# Nanobody mutations against a kinesin light chain-related protein

Target, a protein related to kinesin light chain from Serendipita indica: MNSLANTLHERGQLEEAEKIRREVLALRLEILGRQHLDTLSAMSSLACTLFDCGQLEEAEKMEQEVLALLLDILGRRHPASIRAMHNRAVTLYTRGQFEDVIQLVRPTMDLQDQILDKDHPDISDLEKLYIGAMSMQSRNCS

Starting nanobody, numbered sequentially: QVQLVESGGGLVQAGGSLRLSCAASGSISSSDDVGWYRQAPGKQRELVAAIFPYGRIYYADSVKGRFTLSRDNAKNTVYLQMNSLKPEDTAVYYCNVIKNGAYWGQGTQVTVSS

Backbone model:
């Protein structure tokens, strides 16, 4: 089911991908529980589909929950936490919430020297959103 | 250091099409964030379309199904195909690329007459 949902998502069949991803999430919640990493992965996948569907409010709510749980379980430096932070930052950015992007991302940018794999693509991607949000704040401040 | 030059804007009747191009003086890679923004008179600049990492493409609701963002990294060029244009699409359109800094073009005017 997960592989089928990925294929449908990539082909732009987002309503079908959403239905399958909701089913996968419901099953993983029942079998594995909310704090299991495979359950959180299913939540992230559904949130990405919701984002592409334009359901940005629901996507953001789900992304916020995933990030909060991953920060509690794995900490701010873990790659899964960084990926979840990037997902939420993209959604906030597309909603025009640039100050929220900056507040979300800045603590991780301040710790960049302490992240062992600072060449990791997710760190670079997060920095680009930070740079973009700062640029948009400068242009909208008139 | 990247310079961006937009082209392809102009005056078009409602229902028409335009293709905007954004030529970059430096390389654009698949890891760079690219996007198109627009600003109508008296309004704030808004995101129209963007490509984010991992195949995430955003379109504003007002342009979904009518606009298509694409990129040709070999030519260091980003495109915005605009179909079924409406007077509400009238604005200055800006190309944006984020690499080691935020780079913006000077904008190209699109005017859609009713």
């Amino acid at each position: 089911m997960n592989s089928l949902a990925n294929t449908l998502h990539e082909r732009g069949q987002l309503e079908e991908a959403e239905k399958i991803r909701r089913e996968v999430l419901a099953l993983r919640l029942e079998i594995l529980g909310r704090q299991h990493l495979d359950t959180l992965s299913a939540m992230s996948s559904l949130a990405c589909t919701l984002f592409d569907c334009g359901q940005l409010e629901e996507a953001e709510k789900m992304e916020q929950e995933v990030l909060a749980l991953l920060l509690d379980i794995l900490g701010r430096r873990h790659p899964a936490s960084i990926r979840a932070m990037h997902n939420r930052a993209v959604t906030l950015y597309t909603r025009g919430q640039f100050e929220d992007v900056i507040q979300l991302v800045r603590p991780t940018m301040d710790l960049q020297d302490q992240i062992l794999d600072k060449d990791h693509p997710d760190i670079s991607d997060l920095e680009k959103l930070y740079i973009g949000a700062m640029s948009m704040q400068s242009r909208n401040c008139s | 250091q990247v310079q961006l030059v937009e082209s392809g804007g102009g005056l078009v009747q409602a229902g028409g099409s335009l293709r905007l191009s954004c030529a970059a003086s430096g390389s654009i890679s698949s890891s760079d964030d690219v996007g198109w923004y627009r600003q109508a008179p008296g309004k704030q600049r808004e995101l129209v379309a963007a490509i984010f990492p991992y195949g995430r493409i955003y379109y504003a609701d007002s342009v979904k199904g009518r606009f298509t963002l694409s990129r040709d990294n070999a030519k260091n060029t980003v495109y915005l195909q605009m179909n079924s244009l409406k007077p509400e699409d009238t604005a200055v359109y800006y190309c944006n690329v984020i690499k080691n800094g935020a780079y913006w073009g000077q904008g190209t005017q699109v005017t859609v007459s009713s």

All structures and changes in binding were predicted by computation, and none was confirmed by measurement.

## Step 1: P53->S + Y54->K + G101->A

In the binder's CDR2, P53 lay against target H86 and D125, and Y54 hydrogen-bonded to target R83 and D122. G101 in CDR3 grazed target I131. With these mutations installed, the binder was predicted to be inferior, and they were dropped. The variant could not be placed reliably. Lysine may have been repelled by R83, but no mutation could be singled out.

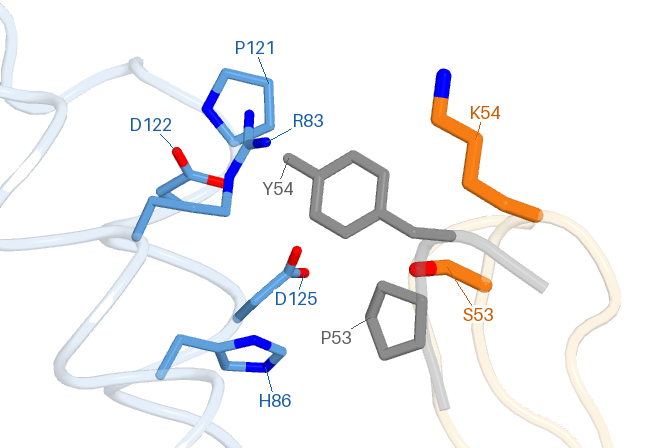
Y54->K and P53->S overlaid on the earlier pose near target R83, H86, D122 and D125, with old side chains gray, new ones orange and target residues blue. Throughout, dashed lines are the polar contacts of just the one model drawn; only those that persist from model to model count as bonds in the text.

## Step 2: D32->T + F52->E + K99->Y

Binder D32 (CDR1) formed a salt bridge with target K128, F52 (CDR2) rested on target V90, Y93, T94 and L129, and K99 (CDR3) brushed target K128 and I131. The computed verdict was a loss, so the starting design stayed. No dependable pose emerged. Removing a salt bridge and putting a charge on a largely hydrophobic patch were both plausible causes.

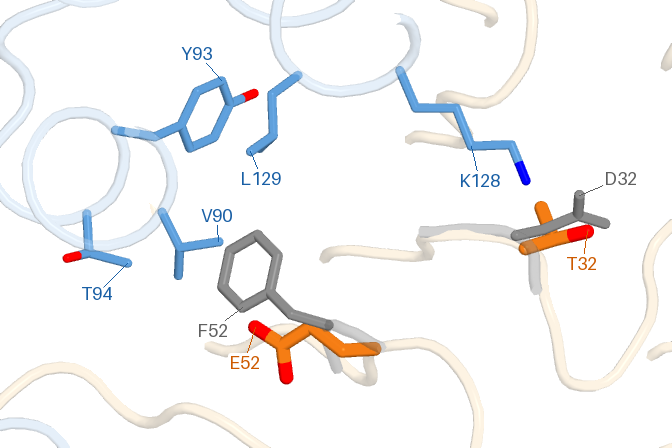
F52->E and D32->T overlaid on the earlier pose near target V90, Y93, T94, K128 and L129.

## Step 3: D33->L

Binder D33 (CDR1) made only marginal contact with target K128 and L129. The variant was predicted to bind far more strongly and became the best design so far. Leucine packed against target Y93, K128 and L129, although the binder lost its D32 salt bridge, P53's contact with H86 and Y54's hydrogen bond to R83. Replacing a poorly paired charge with a nonpolar side chain probably outweighed those losses.

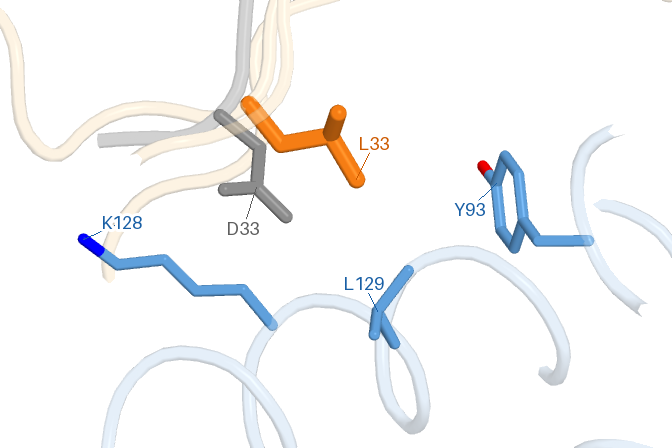
D33->L beside target Y93, K128 and L129.

## Step 4: S31->Q

Binder S31 (CDR1) hydrogen-bonded to target K128 through both backbone and side chain. The modelled hold on the target was neither tighter nor looser, and serine stayed. Glutamine kept only the backbone bond, suggesting that the side-chain bond added little.

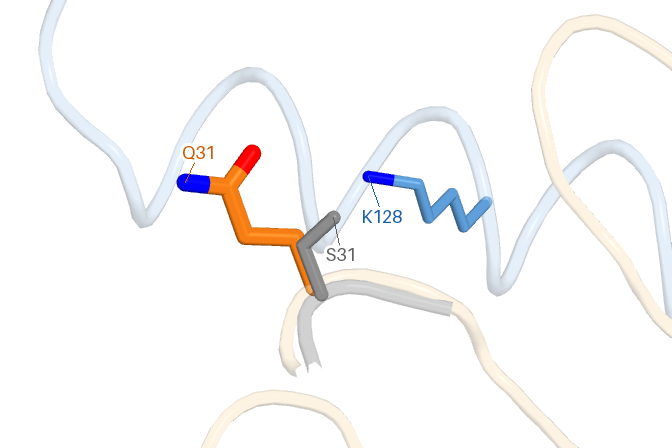
S31->Q beside target K128.

## Step 5: I98->D

Binder I98 (CDR3) sat against target K128, I131 and G132. For predicted binding, aspartate was severely detrimental, and it was rejected. The model found no reliable placement. Despite the nearby lysine, this site probably offered mostly nonpolar surface, where stripping water from a carboxylate is costly.

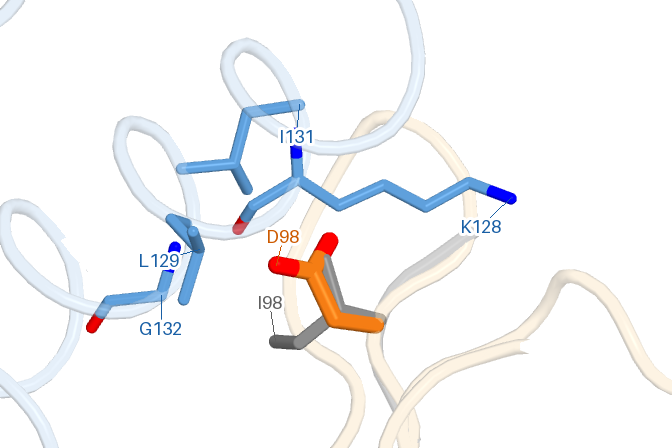
I98->D overlaid on the earlier pose near target K128, L129, I131 and G132.

## Step 6: R56->N

In the best design so far, binder R56 (CDR2) formed a salt bridge with target D52. With asparagine installed, the binder was predicted to be about equivalent, and arginine stayed. The shorter side chain scarcely reached D52. The bridge was apparently worth little, as is common for ion pairs exposed to water.

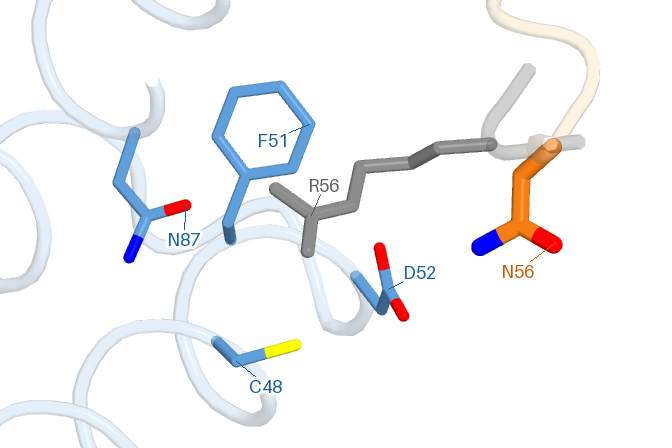
R56->N beside target C48, F51, D52 and N87.

## Step 7: D32->N + Y54->N + Y58->E

Binder D32 now only skimmed target K128, Y54 lightly touched target P121 and D125, and Y58 (CDR2) leaned on target T94. The computed verdict was a large loss, and the set was discarded. The pose was too uncertain to read. Glutamate may have suited the surface near target F51, L56 and T94 poorly, but the other mutations could also have contributed.

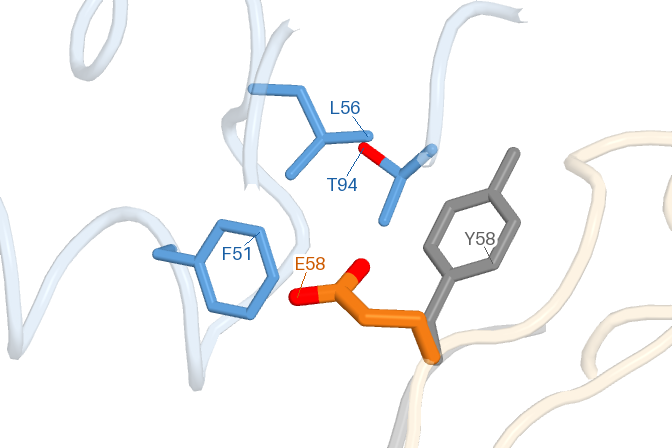
Y58->E overlaid on the earlier pose near target F51, L56 and T94.

## Step 8: L33->D + P53->G + G101->A

Binder L33 packed against target Y93, K128 and L129, P53 met target D125, and G101 grazed target I131. Predicted binding was far weaker than in the best design so far, which was retained. D33 touched only K128, G53 hardly reached D125, and A101 remained peripheral. Binder Y54 gained contact with V90, but S31 lost a hydrogen bond and I98 left G132. Undoing step 3 probably explained much of the decline, though glycine may also have loosened CDR2.

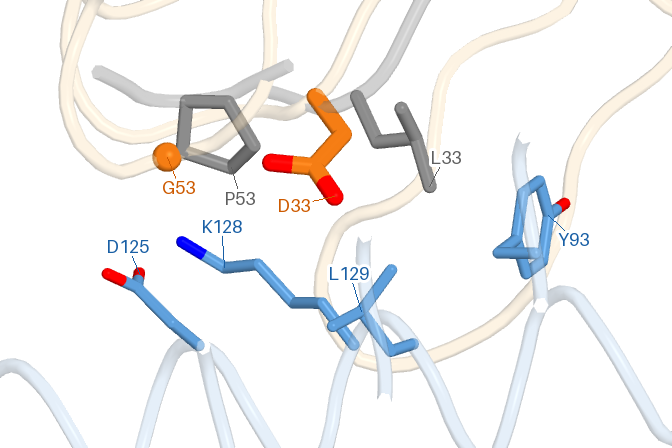
L33->D and P53->G beside target Y93, D125, K128 and L129.

## Step 9: L33->P + Y58->F + I98->V

Binder L33 contacted target Y93, K128 and L129, Y58 contacted T94, and I98 contacted K128, I131 and G132. The modelled hold was tighter, and all three mutations were carried forward. P33 touched only K128, F58 spread over target F51, L56 and T94, and V98 kept isoleucine's partners. The binder's D32 salt bridge returned and its F52 reached target F51, while its Y37 lost a hydrogen bond to Y93. A stiffer CDR1 or broader aromatic packing may have helped, but neither was isolated.

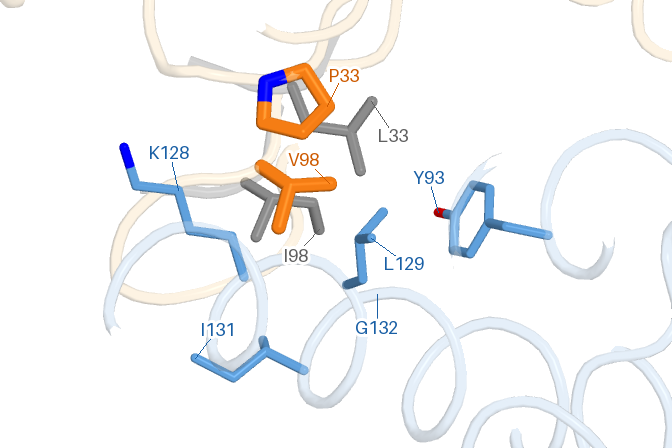
I98->V and L33->P beside target Y93, K128, L129, I131 and G132.

## Step 10: P53->S

Binder P53 rested against target H86 and D125. For predicted binding, serine was beneficial, and it was kept. It hydrogen-bonded to D125, which proline cannot do, and this likely outweighed the loss of binder S31's backbone bond to K128. The same mutation had appeared in step 1, where its companions or the different background may have masked its value.

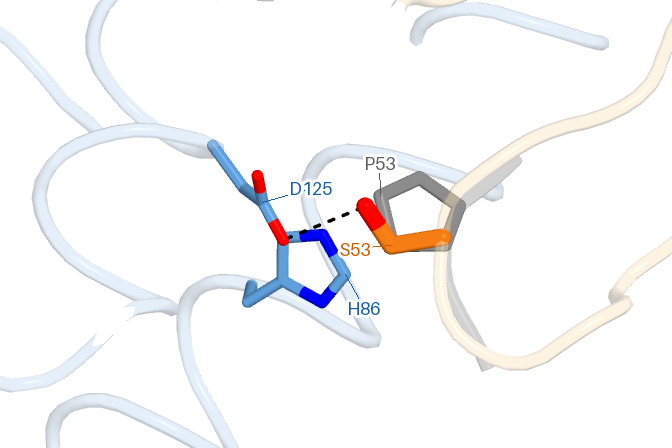
P53->S beside target H86 and D125.

## Step 11: F58->G + V98->L + G101->K

Binder F58 covered target F51, L56 and T94, V98 met target K128, I131 and G132, and G101 grazed I131. With these mutations installed, the binder was predicted to be superior and became the best design so far. G58 and K101 made little contact, and L98 packed against K128 and G132. Binder S31 and Y37 regained their hydrogen bonds and R45 returned to target M136, while binder F52 left target F51 and R56 lost a salt bridge to E63. The contacts did not clearly explain the gain, though a ring at 58 was evidently dispensable.

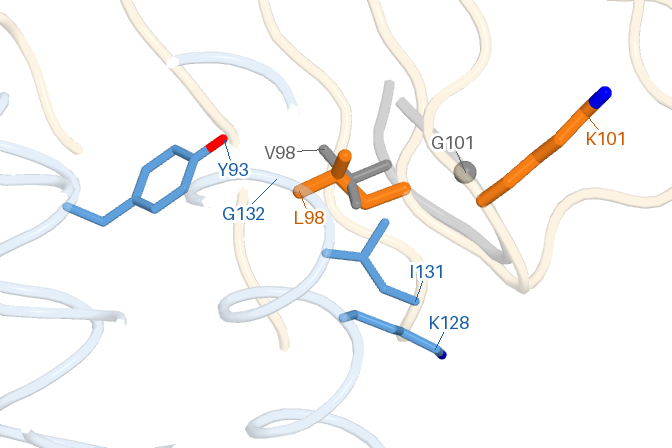
V98->L and G101->K beside target Y93, K128, I131 and G132.

## Step 12: S53->I + I57->V + G58->R

In CDR2, binder S53 hydrogen-bonded to target D125, I57 brushed target F51, and G58 brushed F51 and T94. The computed verdict was a loss, and none was kept. I53 packed against target H86, P121 and D125, V57 made no lasting contact, and R58 lay on T94 and formed a salt bridge with target D52. Binder Y54 and R56 lost packing. Giving up serine's hydrogen bond or crowding the loop may have cost more than the new contacts returned.

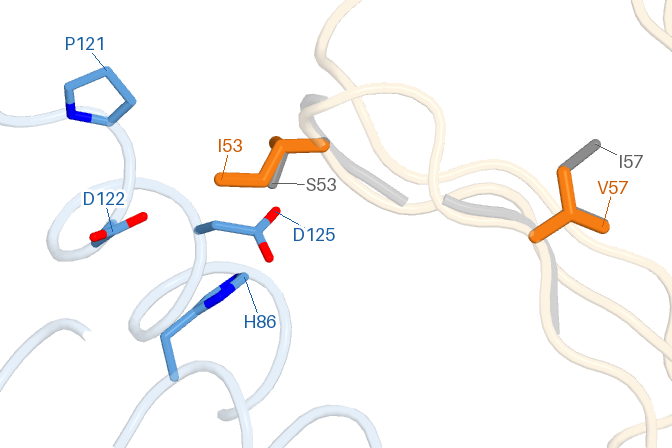
S53->I and I57->V with target H86, P121, D122 and D125.

## Step 13: I57->R

Binder I57 had only glancing contact with target F51. The variant was predicted to bind about as strongly as the best design so far, and isoleucine stayed. Arginine was just as marginal, suggesting that this side chain lay mostly outside the interface.

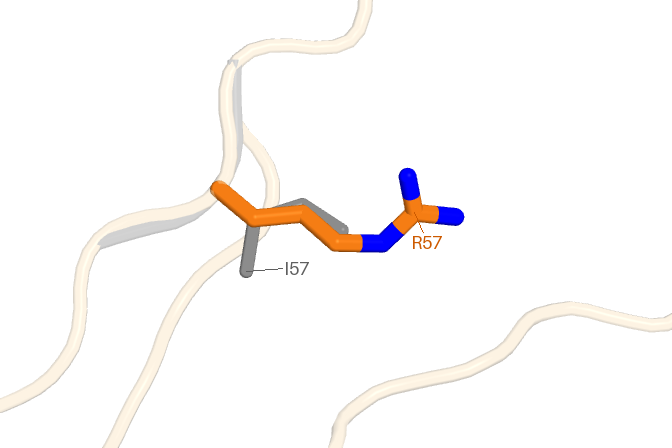
I57->R, with no target residue near enough to be drawn.

## Step 14: S31->N

Binder S31 again held target K128 through backbone and side chain. The modelled hold was essentially unchanged, and serine was retained. Like glutamine, asparagine preserved only the backbone bond, further evidence that the side chain mattered little.

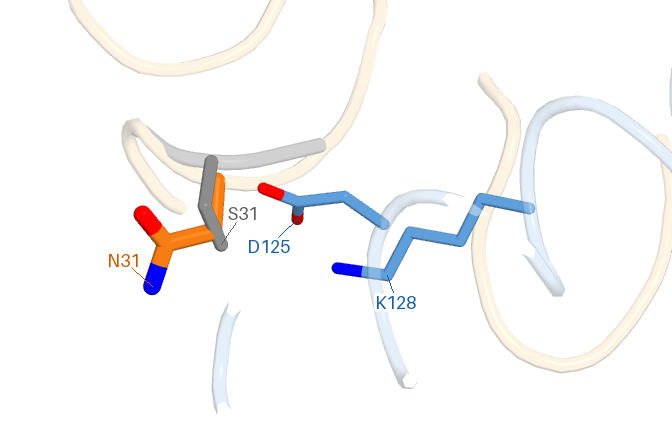
S31->N beside target D125 and K128.

## Step 15: Y54->H

Binder Y54 hydrogen-bonded to target R83 and D122 and packed against H86. For predicted binding, histidine was neutral, and tyrosine stayed. H54 lost those contacts and merely skimmed D125. The contacts did not explain the tie, though polar bonds may gain little over bonding to water.

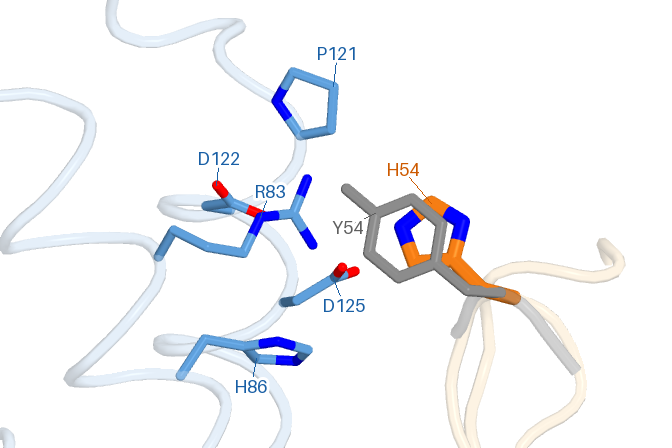
Y54->H beside target R83, H86, P121, D122 and D125.

## The final design

The best design overall came from step 11 and carried D33->P + P53->S + Y58->G + I98->L + G101->K. It was predicted to bind far better than the start, with a confidently modelled interface.

Final sequence: QVQLVESGGGLVQAGGSLRLSCAASGSISSSDPVGWYRQAPGKQRELVAAIFSYGRIGYADSVKGRFTLSRDNAKNTVYLQMNSLKPEDTAVYYCNVLKNKAYWGQGTQVTVSS

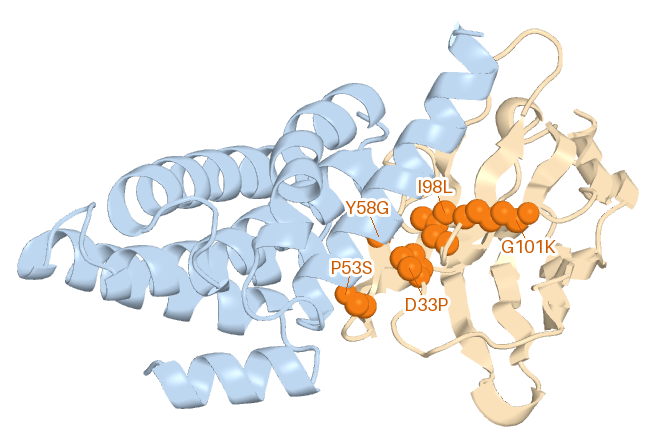
The final complex, with the target pale blue, the binder pale orange and side chains that differ from the start as orange spheres.

## What this target wants from a binder

The predictions favored nonpolar side chains around target K128: leucine or proline at binder position 33, and isoleucine, valine or leucine at 98. They also favored serine at 53, hydrogen-bonding to target D125. Binder S31 and D32 supplied polar partners for K128.

Binder F52 covered target V90, Y93 and L129, while framework residues Y37, L47 and W104 packed against target Y93, T94 and M136. None was mutated alone, so the case for keeping them hydrophobic rested mainly on their contacts. Binder positions 31, 54, 56 and 57 tolerated the single mutations tried, and the final design needed no side chain at 58.

Above all, the predictions favored avoiding aspartate at binder positions 33 and 98, despite the neighboring target lysine. Glutamate at 52 or 58 and bulk at 53 were also suspect, though tested only in combinations.